The target is HybG from Kluyvera ascorbata, a small protein that helps hydrogenase enzymes mature. The binder is an antibody Fv with a heavy and a light chain.

Target sequence: MCIGVPGKIVAVGESIHEPAWVEINAIKRQINLSLVCENSPQELLGCWVLVHVGFAMSIIDEDEAGNIMEILKKISGEAIIP

Starting design: VH: DVQLQESGPGLVKPSQSLSLTCSVTGYSITEGYGWNWIRQFPGNKLEWMGYIFFDGDTHYNPSLKNRVSITRDTSKNQFFLKLNSVTAEDTARYYCTRDYHYDDYWGQGTLVTVSA VL: DIVMTQSQKFMSTSVGDRVSITCKASQNVNKFLAWYQQKPGQSPKLLIYSANSRFTGVPDRFTGSGSGTDFTLTINNMKSEDLADYFCQQTFQNPQTFGAGTKLELK

A model of the two together, with the target as the first chain:
């Protein structure tokens, strides 16, 4: 399957039912946290995630996010991901 | 139930500043989403000019060479475009929009002509 | 900047046809690609987001496909109300950029 795109969670609501926001390439977009949120969305604020089709698919660390972004930059111009 | 409406002068002289207002009803500009300005030139080319995000963060198209600023008045639920040092090449229809997700909101657009 | 190229500026078509409009990005934009329809005197209207997700209320004869750099908007069973300009937009990185548009005309 395709590699997701790394993003950082920059805003969350009080519950999973309220909008949450991820920043990818300095663009903030709405994100669904239902697949990665275990207790409350506040736990995810500031976390890095892999994003696929509007969903946070997994939590990653900052180093892994950086590595994935470098891979995505190197293959720019080829149809891959997600 | 969300509505965006552009307003401002339709005619601006070269070297002056273009100032537009987007009035928003049905949703608070501080509660979610990005709030954009997009313009459409004669010949239909579309250009994203920038946005103000609900937390106040702004991003601009570098092609506008720092001539653009986007601000807001949260008490009136309005956000603004200012474009400095305009030329005839800035003649376009200017739209305000909210970032899409499950809903897509564009104003009607307002024509601004830059002419002596 | 990521350049979005719609190589066909005009397309002649007939009611009932299957029409495919292409959009190519100069760099990988993943699935951060939207399609808009614009009729004379109106603002653009979102048809497709995330490359292949149909926006609410858009007829299912409109389909989007592709990822990365090559994208297609397909209209099956073309109707007269589908005569319009069509634009792609990448939202992968700033500045967000649009294709120059493709105008559908009756042949």
């Amino acid at each position: 399957m395709c590699i997701g795109v790394p993003g950082k969670i920059v805003a969350v609501g009080e519950s999973i039912h309220e909008p949450a926001w991820v920043e990818i390439n300095a663009i903030k977009r709405q994100i669904n946290l239902s697949l990665v949120c275990e207790n409350s969305p506040q736990e995810l604020l500031g976390c890095w995630v892999l994003v696929h089709v509007g969903f946070a698919m997994s939590i990653i660390d900052e180093d892994e996010a950086g590595n994935i972004m470098e891979i995505l930059k190197k293959i720019s111009g080829e149809a891959i991901i997600p | 139930d969300v509505q965006l409406q552009e307003s401002g002068p339709g005619l601006v002289k070269p070297s002056q500043s273009l100032s537009l207002t987007c009035s928003v009803t049905g949703y608070s500009i501080t509660e979610g989403y990005g709030w954009n300005w997009i313009r459409q030139f004669p010949g239909n080319k579309l250009e994203w000019m920038g946005y103000i995000f609900f937390d106040g963060d702004t991003h601009y198209n570098p092609s506008l060479k720092n001539r653009v600023s986007i601000t807001r008045d949260t008490s009136k639920n309005q956000f603004f475009l200012k474009l400095n040092s305009v030329t005839a090449e800035d003649t376009a229809r200017y739209y305000c929009t909210r970032d899409y997700h499950y809903d897509d909101y564009w104003g009607q657009g307002t024509l601004v002509t830059v002419s002596a | 900047d990521i350049v979005m190229t719609q190589s066909q500026k005009f397309m002649s078509t007939s009611v009932g046809d299957r029409v495919s409009i292409t959009c190519k990005a100069s760099q990988n934009v993943n699935k951060f690609l939207a399609w808009y329809q614009q009729k004379p005197g109106q603002s653009p209207k979102l048809l497709i987001y995330s490359a292949n997700s149909r926006f609410t209320g858009v007829p299912d004869r409109f389909t989007g496909s592709g990822s990365g750099t090559d994208f297609t908007l397909t209209i099956n069973n073309m109707k007269s109300e589908d005569l319009a300009d069509y634009f792609c937009q990448q939202t992968f990185q700033n500045p967000q950029t649009f294709g120059a548009g493709t105008k559908l005309e009756l042949k």

The site centers on the target's stretch from Trp21 to Gln30, two strands joined by a short loop, with Val5 nearby. Numbering runs sequentially along each chain, and binder residues are labelled heavy or light. All structures and all shifts in binding described here are computed predictions, with no measurement to confirm them. Each mutant is ranked against the baseline, the best design so far.

## Mutant 1

What happens with heavy Phe53Gly and heavy Asp99Ser? Phe53, in CDR-H2, rests against the target's Trp21 and Lys28. Asp99, in CDR-H3, has no stable contact.

Result: The mutant ranks far worse, and its pose is uncertain. Removing the ring is a plausible cause, but the two changes cannot be separated here.

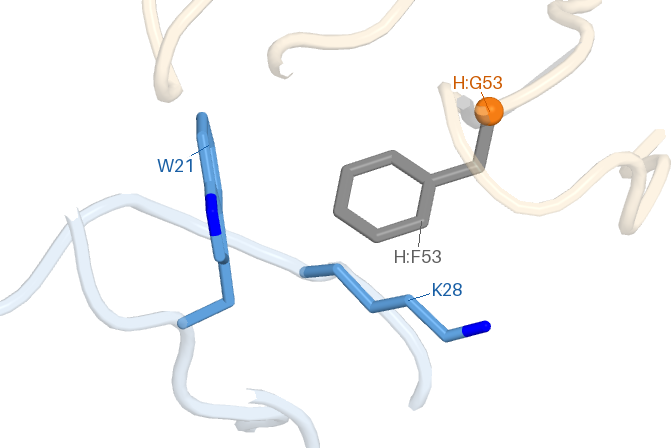
Heavy Phe53Gly overlaid on the baseline pose near Trp21 and Lys28, with the old side chain gray, the new residue orange and target residues blue. Only one of the repeated predictions is pictured each time, with dashes for its possible hydrogen bonds; the text follows the consensus of the predictions, so the two can differ.

## Mutant 2

How do heavy Phe53Leu and heavy Phe54Tyr fare together? Both original rings lie against the target's Trp21, and Phe53 also meets Lys28.

Result: This pair ranks worse, with no reliable pose. Leucine lacks a flat face and tyrosine adds a hydroxyl, and either could disturb the fit around Trp21.

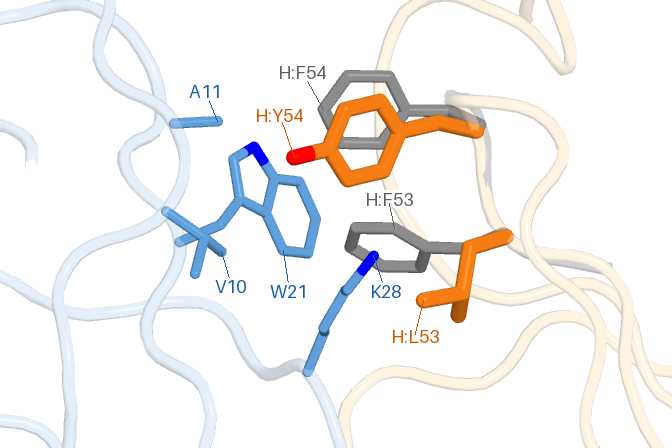
Heavy Phe53Leu and Phe54Tyr overlaid on the baseline pose, with target Val10, Ala11, Trp21 and Lys28.

## Mutant 3

What does light Phe32Ile do? This CDR-L1 ring covers the target's Val5, Ile24 and Arg29.

Result: It ranks far worse and cannot be placed confidently. Isoleucine is hydrophobic too, but its short, branched shape may not reach across the patch.

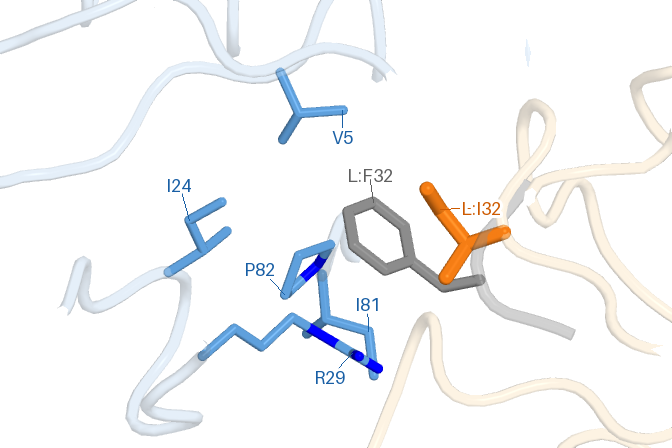
Light Phe32Ile with target Val5, Ile24 and Arg29.

## Mutant 4

What follows from heavy Asp55Thr? The CDR-H2 aspartate forms a salt bridge with the target's Lys28.

Result: The ranking is far worse, and no dependable pose emerges. Neutral threonine cannot balance the lysine's charge, which probably matters in the starting arrangement.

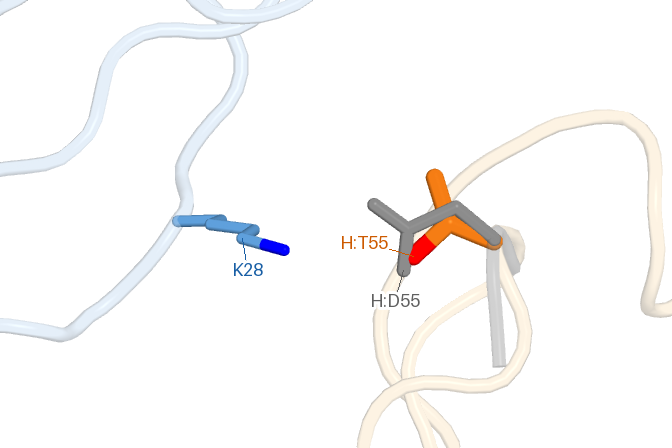
Heavy Asp55Thr overlaid on the baseline pose beside target Lys28.

## Mutant 5

How does the design respond to heavy Tyr33Lys and light Asn28Gly? Tyr33, in CDR-H1, leans on the target's Trp21 and hydrogen-bonds to Gln30. Asn28, in CDR-L1, touches Ser76.

Result: With both changes it ranks far worse, its pose unresolved. Trading a ring for a positive charge near Trp21 may be costly, though the glycine could contribute.

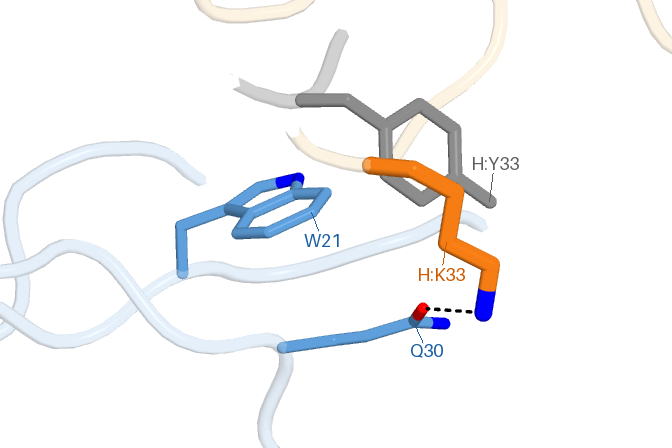
Heavy Tyr33Lys with target Trp21 and Gln30.

## Mutant 6

What about heavy Phe53Ile with light Gln96Asn? Phe53 contacts the target's Trp21 and Lys28, while Gln96, in CDR-L3, only grazes Ile27.

Result: The combination ranks far worse and has no trustworthy pose. Suspicion falls on the lost ring, although this too is a paired change.

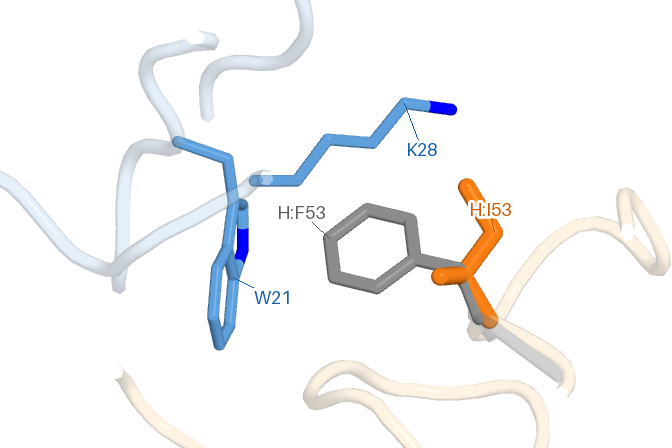
Heavy Phe53Ile overlaid on the baseline pose, with target Trp21 and Lys28.

## Mutant 7

What is the effect of light Thr91Tyr? This CDR-L3 residue hydrogen-bonds to the target's Arg29 through its own backbone.

Result: The mutant ranks about the same, and the baseline stays. Tyrosine keeps the bond, as expected for a contact that does not use the side chain.

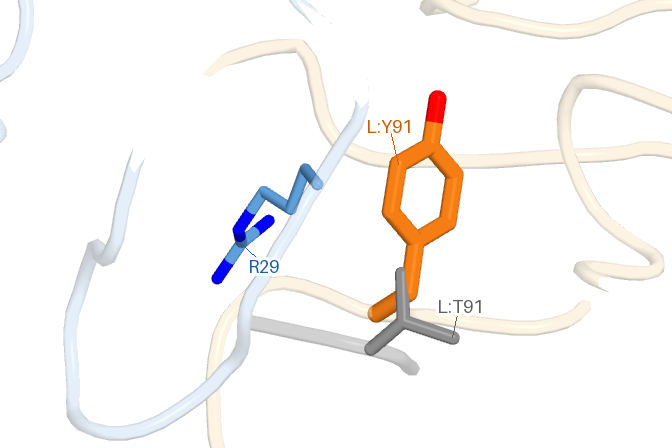
Light Thr91Tyr beside target Arg29.

## Mutant 8

What do heavy Gly34Ser and light Asn94Ile do together? Gly34, in CDR-H1, has no lasting contact. Asn94, in CDR-L3, sits against the target's Ile27.

Result: The pair ranks far better and becomes the baseline. The pose shifts. Light Ile94 packs against Ala26 and Ile27 and makes a backbone-to-backbone hydrogen bond with Asn25, while heavy Ser34 just brushes Lys28. Heavy Tyr51 now touches Lys28 and heavy Phe53 reaches Val10.

The gain comes even though heavy Asp55 loses its salt bridge and heavy Asp57 nears the like-charged Glu23. A closer fit on the target's loop may explain it, but this mutant alone cannot credit either change.

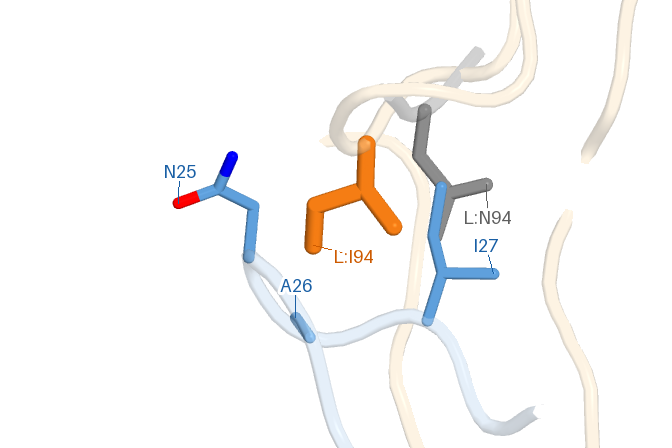
Light Asn94Ile with target Asn25, Ala26 and Ile27.

## Mutant 9

What comes of heavy Tyr100Asn? This CDR-H3 tyrosine has no consistent contact with the target.

Result: It ranks better and is carried forward as the baseline. Asn100 fits against Trp21 and Gln30 and hydrogen-bonds to Gln30. Its neighbor, heavy His101, now touches Ile27 and Arg29 and bonds to the backbone of Lys28, while light Phe92 loses a contact with Met69. The smaller polar residue probably lets CDR-H3 settle against the strand.

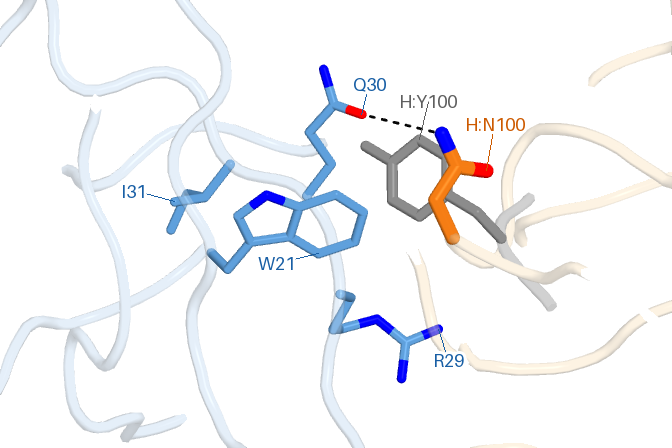
Heavy Tyr100Asn with target Trp21, Arg29, Gln30 and Ile31.

## Mutant 10

How does heavy Tyr51Phe compare? The CDR-H2 tyrosine hydrogen-bonds to the backbone of the target's Ala26 and lies against Lys28.

Result: Phenylalanine ranks worse. It still meets Lys28, but the Ala26 bond goes, as does the bond between light Ile94 and Asn25. The hydroxyl appears to help hold the target's loop in place.

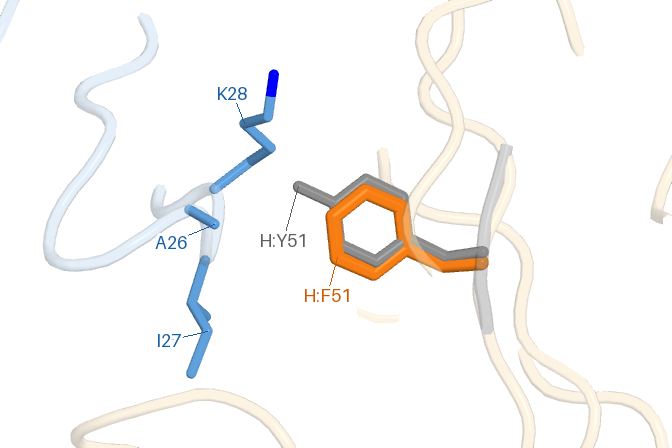
Heavy Tyr51Phe with target Ala26, Ile27 and Lys28.

## Mutant 11

What happens with heavy His59Gly and light Phe92Gly? His59, in CDR-H2, touches the target's Ala26. Phe92, in CDR-L3, covers Val5 and bonds to Asn25 through its backbone.

Result: The mutant ranks far worse. Gly92 keeps the backbone bond, but both side-chain contacts vanish, along with the hydrogen bonds from heavy Tyr51 and light Ile94. Lost packing and added flexibility could both contribute, in unknown shares for the two glycines.

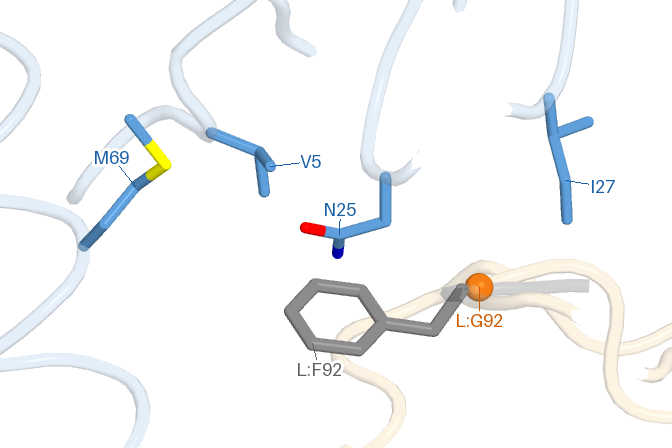
Light Phe92Gly with target Val5, Asn25, Ile27 and Met69.

## Mutant 12

What does heavy His59Ser do on its own? The histidine ring rests on the target's Ala26.

Result: This one ranks worse. Serine scarcely reaches Ala26, and light Ile94 again loses its bond to Asn25. Some bulk here seems to support the loop contacts.

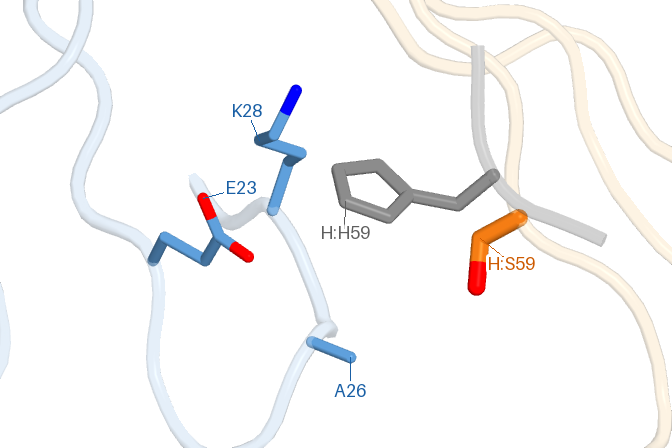
Heavy His59Ser with target Glu23, Ala26 and Lys28.

## Mutant 13

Where does light Ile94Asn, a return to the starting residue, rank? Ile94 contacts the target's Ala26 and Ile27 and pairs with the backbone of Asn25.

Result: It ranks far worse, which suggests that position 94 contributed to the gain in mutant 8. Yet asparagine keeps these contacts and adds a hydrogen bond to the Ala26 backbone, so the contacts do not explain the drop. Burying its amide may cost more than the bond returns.

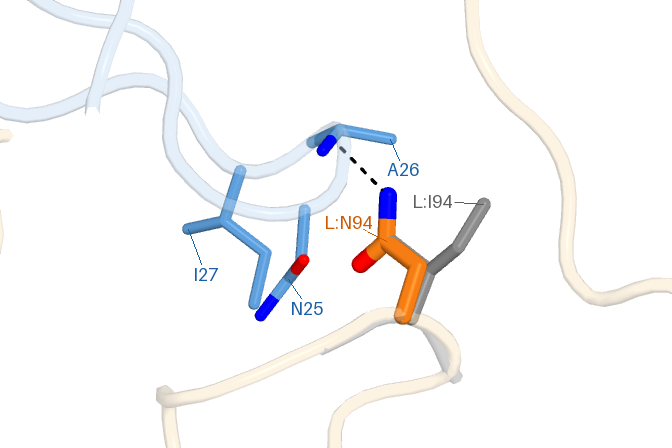
Light Ile94Asn with target Asn25, Ala26 and Ile27.

## Mutant 14

How do heavy Tyr51Leu and heavy His101Met fare? Tyr51 bonds to the target's Ala26 backbone and touches Lys28. His101 bonds to the Lys28 backbone and touches Ile27 and Arg29.

Result: Together they rank worse. Leu51 has no stable contact, and Met101 keeps only Arg29. Heavy Phe53 moves from Trp21 toward Ile27, and heavy His59 leaves Ala26. Heavy Asp55 regains its salt bridge and heavy Asn100 gains a backbone bond to Gln30, apparently too little to offset the losses.

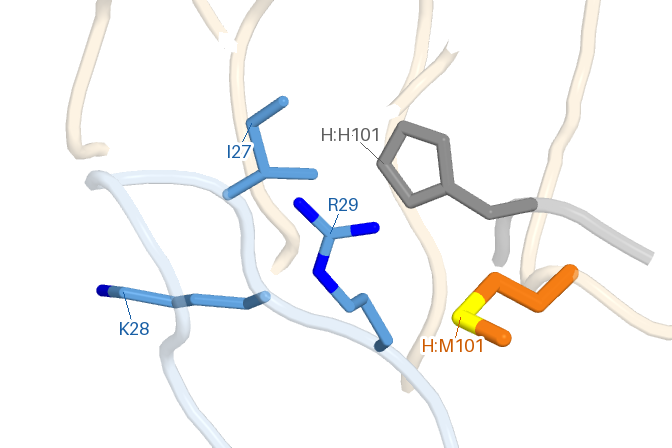
Heavy His101Met with target Ile27, Lys28 and Arg29.

## Mutant 15

What is the effect of heavy Phe53Tyr alone? The phenylalanine lies against the target's Trp21 and Lys28.

Result: The added hydroxyl leaves the design ranking far worse. Tyrosine keeps both contacts and heavy Asp55 recovers its salt bridge, but heavy Tyr51 leaves Lys28, and heavy His101 and light Ile94 lose their hydrogen bonds. The site may fit phenylalanine so closely that even a small addition displaces other contacts.

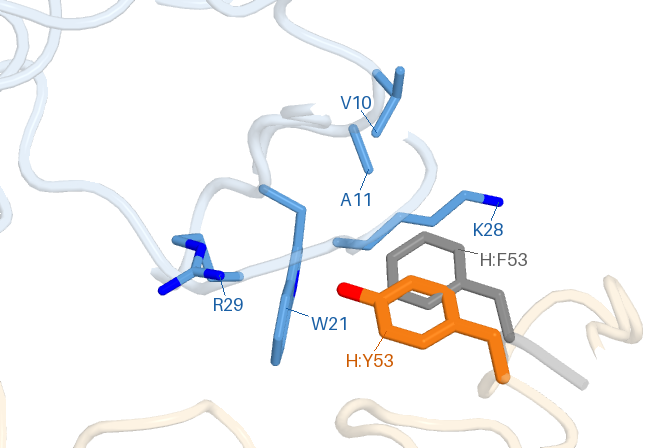
Heavy Phe53Tyr with target Val10, Ala11, Trp21, Lys28 and Arg29.

## Mutant 16

What follows from light Phe32Met? The ring spans the target's Val5, Ile24 and Arg29.

Result: The ranking is essentially unchanged, and phenylalanine stays. Methionine misses Ile24 but holds Val5 and Arg29. Its long, flexible chain may reach where isoleucine cannot, although isoleucine was tried on an earlier baseline.

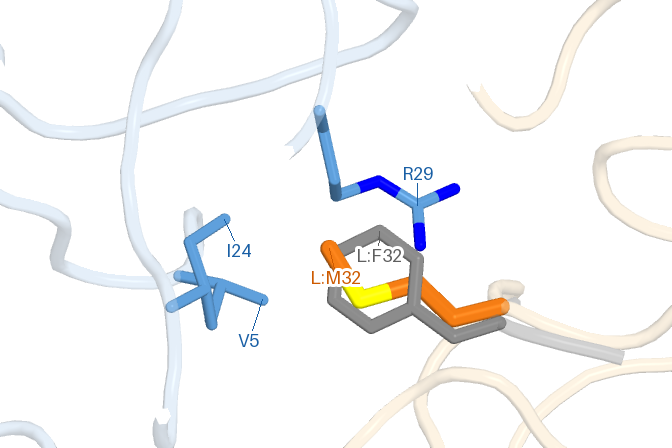
Light Phe32Met with target Val5, Ile24 and Arg29.

## Mutant 17

What about heavy Asp99Ser with light Ile94Ser? Asp99 only skims the target's Trp21. Ile94 touches Ala26 and Ile27 and pairs with the Asn25 backbone.

Result: The pair ranks level with the baseline and is not kept. Ser99 also skims Trp21. Ser94 retains the Asn25 bond and Ala26 contact but loses Ile27, and heavy His101 loses its bond to Lys28. Unless the changes offset each other, position 94 need not be hydrophobic, and asparagine's penalty may be specific to its shape or amide.

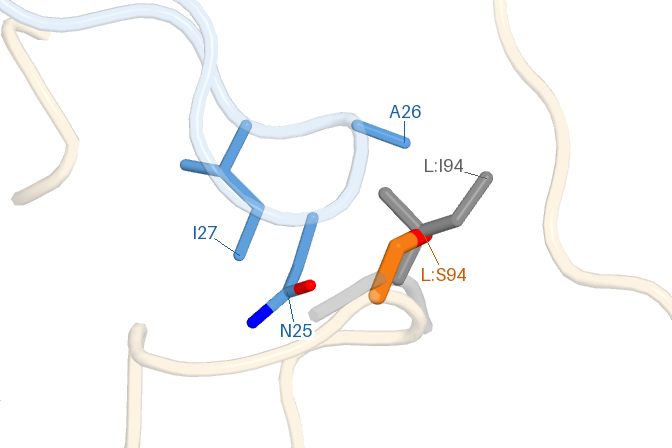
Light Ile94Ser with target Asn25, Ala26 and Ile27.

## Mutant 18

How does the design respond to heavy Phe53Ile and light Phe32Pro? Phe53 contacts the target's Trp21 and Lys28, and Phe32 contacts Val5, Ile24 and Arg29.

Result: It ranks far worse, with an uncertain pose. Each chain loses a packing ring, and proline may also distort CDR-L1, so either change could be responsible.

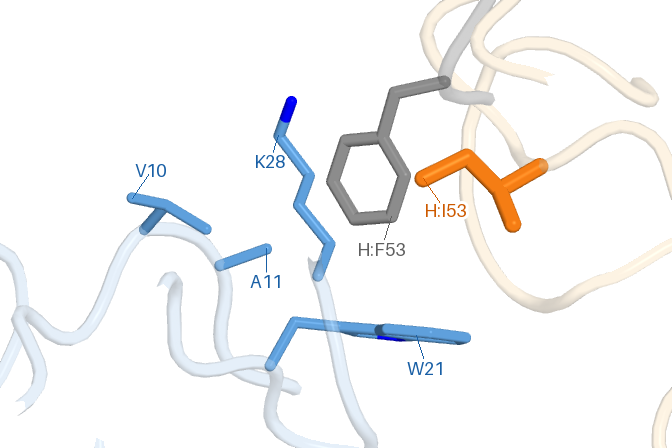
Heavy Phe53Ile with target Val10, Ala11, Trp21 and Lys28.

## What the target wants

The best design overall is mutant 9, carrying heavy Gly34Ser, heavy Tyr100Asn and light Asn94Ile. It ranks far better than the start, and its predicted interface is confident.

Final design: VH: DVQLQESGPGLVKPSQSLSLTCSVTGYSITEGYSWNWIRQFPGNKLEWMGYIFFDGDTHYNPSLKNRVSITRDTSKNQFFLKLNSVTAEDTARYYCTRDNHYDDYWGQGTLVTVSA VL: DIVMTQSQKFMSTSVGDRVSITCKASQNVNKFLAWYQQKPGQSPKLLIYSANSRFTGVPDRFTGSGSGTDFTLTINNMKSEDLADYFCQQTFQIPQTFGAGTKLELK

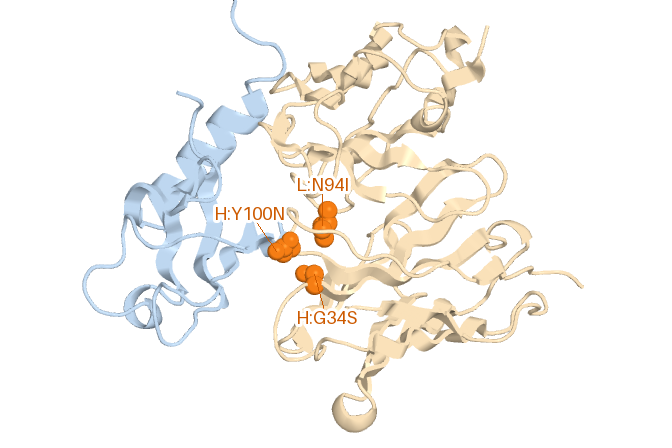
The final complex, with the target pale blue, the binder pale orange and side chains that differ from the start as orange spheres.

The predictions favor aromatic rings around the target's Trp21, supplied by heavy Tyr33, Phe53 and Phe54. Phe53 looks especially strict: every mutant that replaces it ranks lower, though only tyrosine is tested alone. Around Val5, they favor light Phe92 and a long nonpolar side chain at light 32, either phenylalanine or methionine.

From Asn25 to Gln30, the models favor hydrogen bonds, many to the target's backbone, backed by close packing. That means the hydroxyl of heavy Tyr51, the bulk of heavy His59, a small amide at heavy 100 and the polar ring of heavy His101. Light 94 suits isoleucine and may tolerate serine, while light 91 accepts threonine or tyrosine. Lys28 keeps an acidic partner in heavy Asp57. The salt bridge from heavy Asp55 appears important only in the starting pose.

The predictions argue against asparagine at light 94, isoleucine at light 32, tyrosine at heavy 53 and stripping the rings that meet the target. They also show that an extra hydrogen bond or salt bridge does not ensure stronger predicted binding.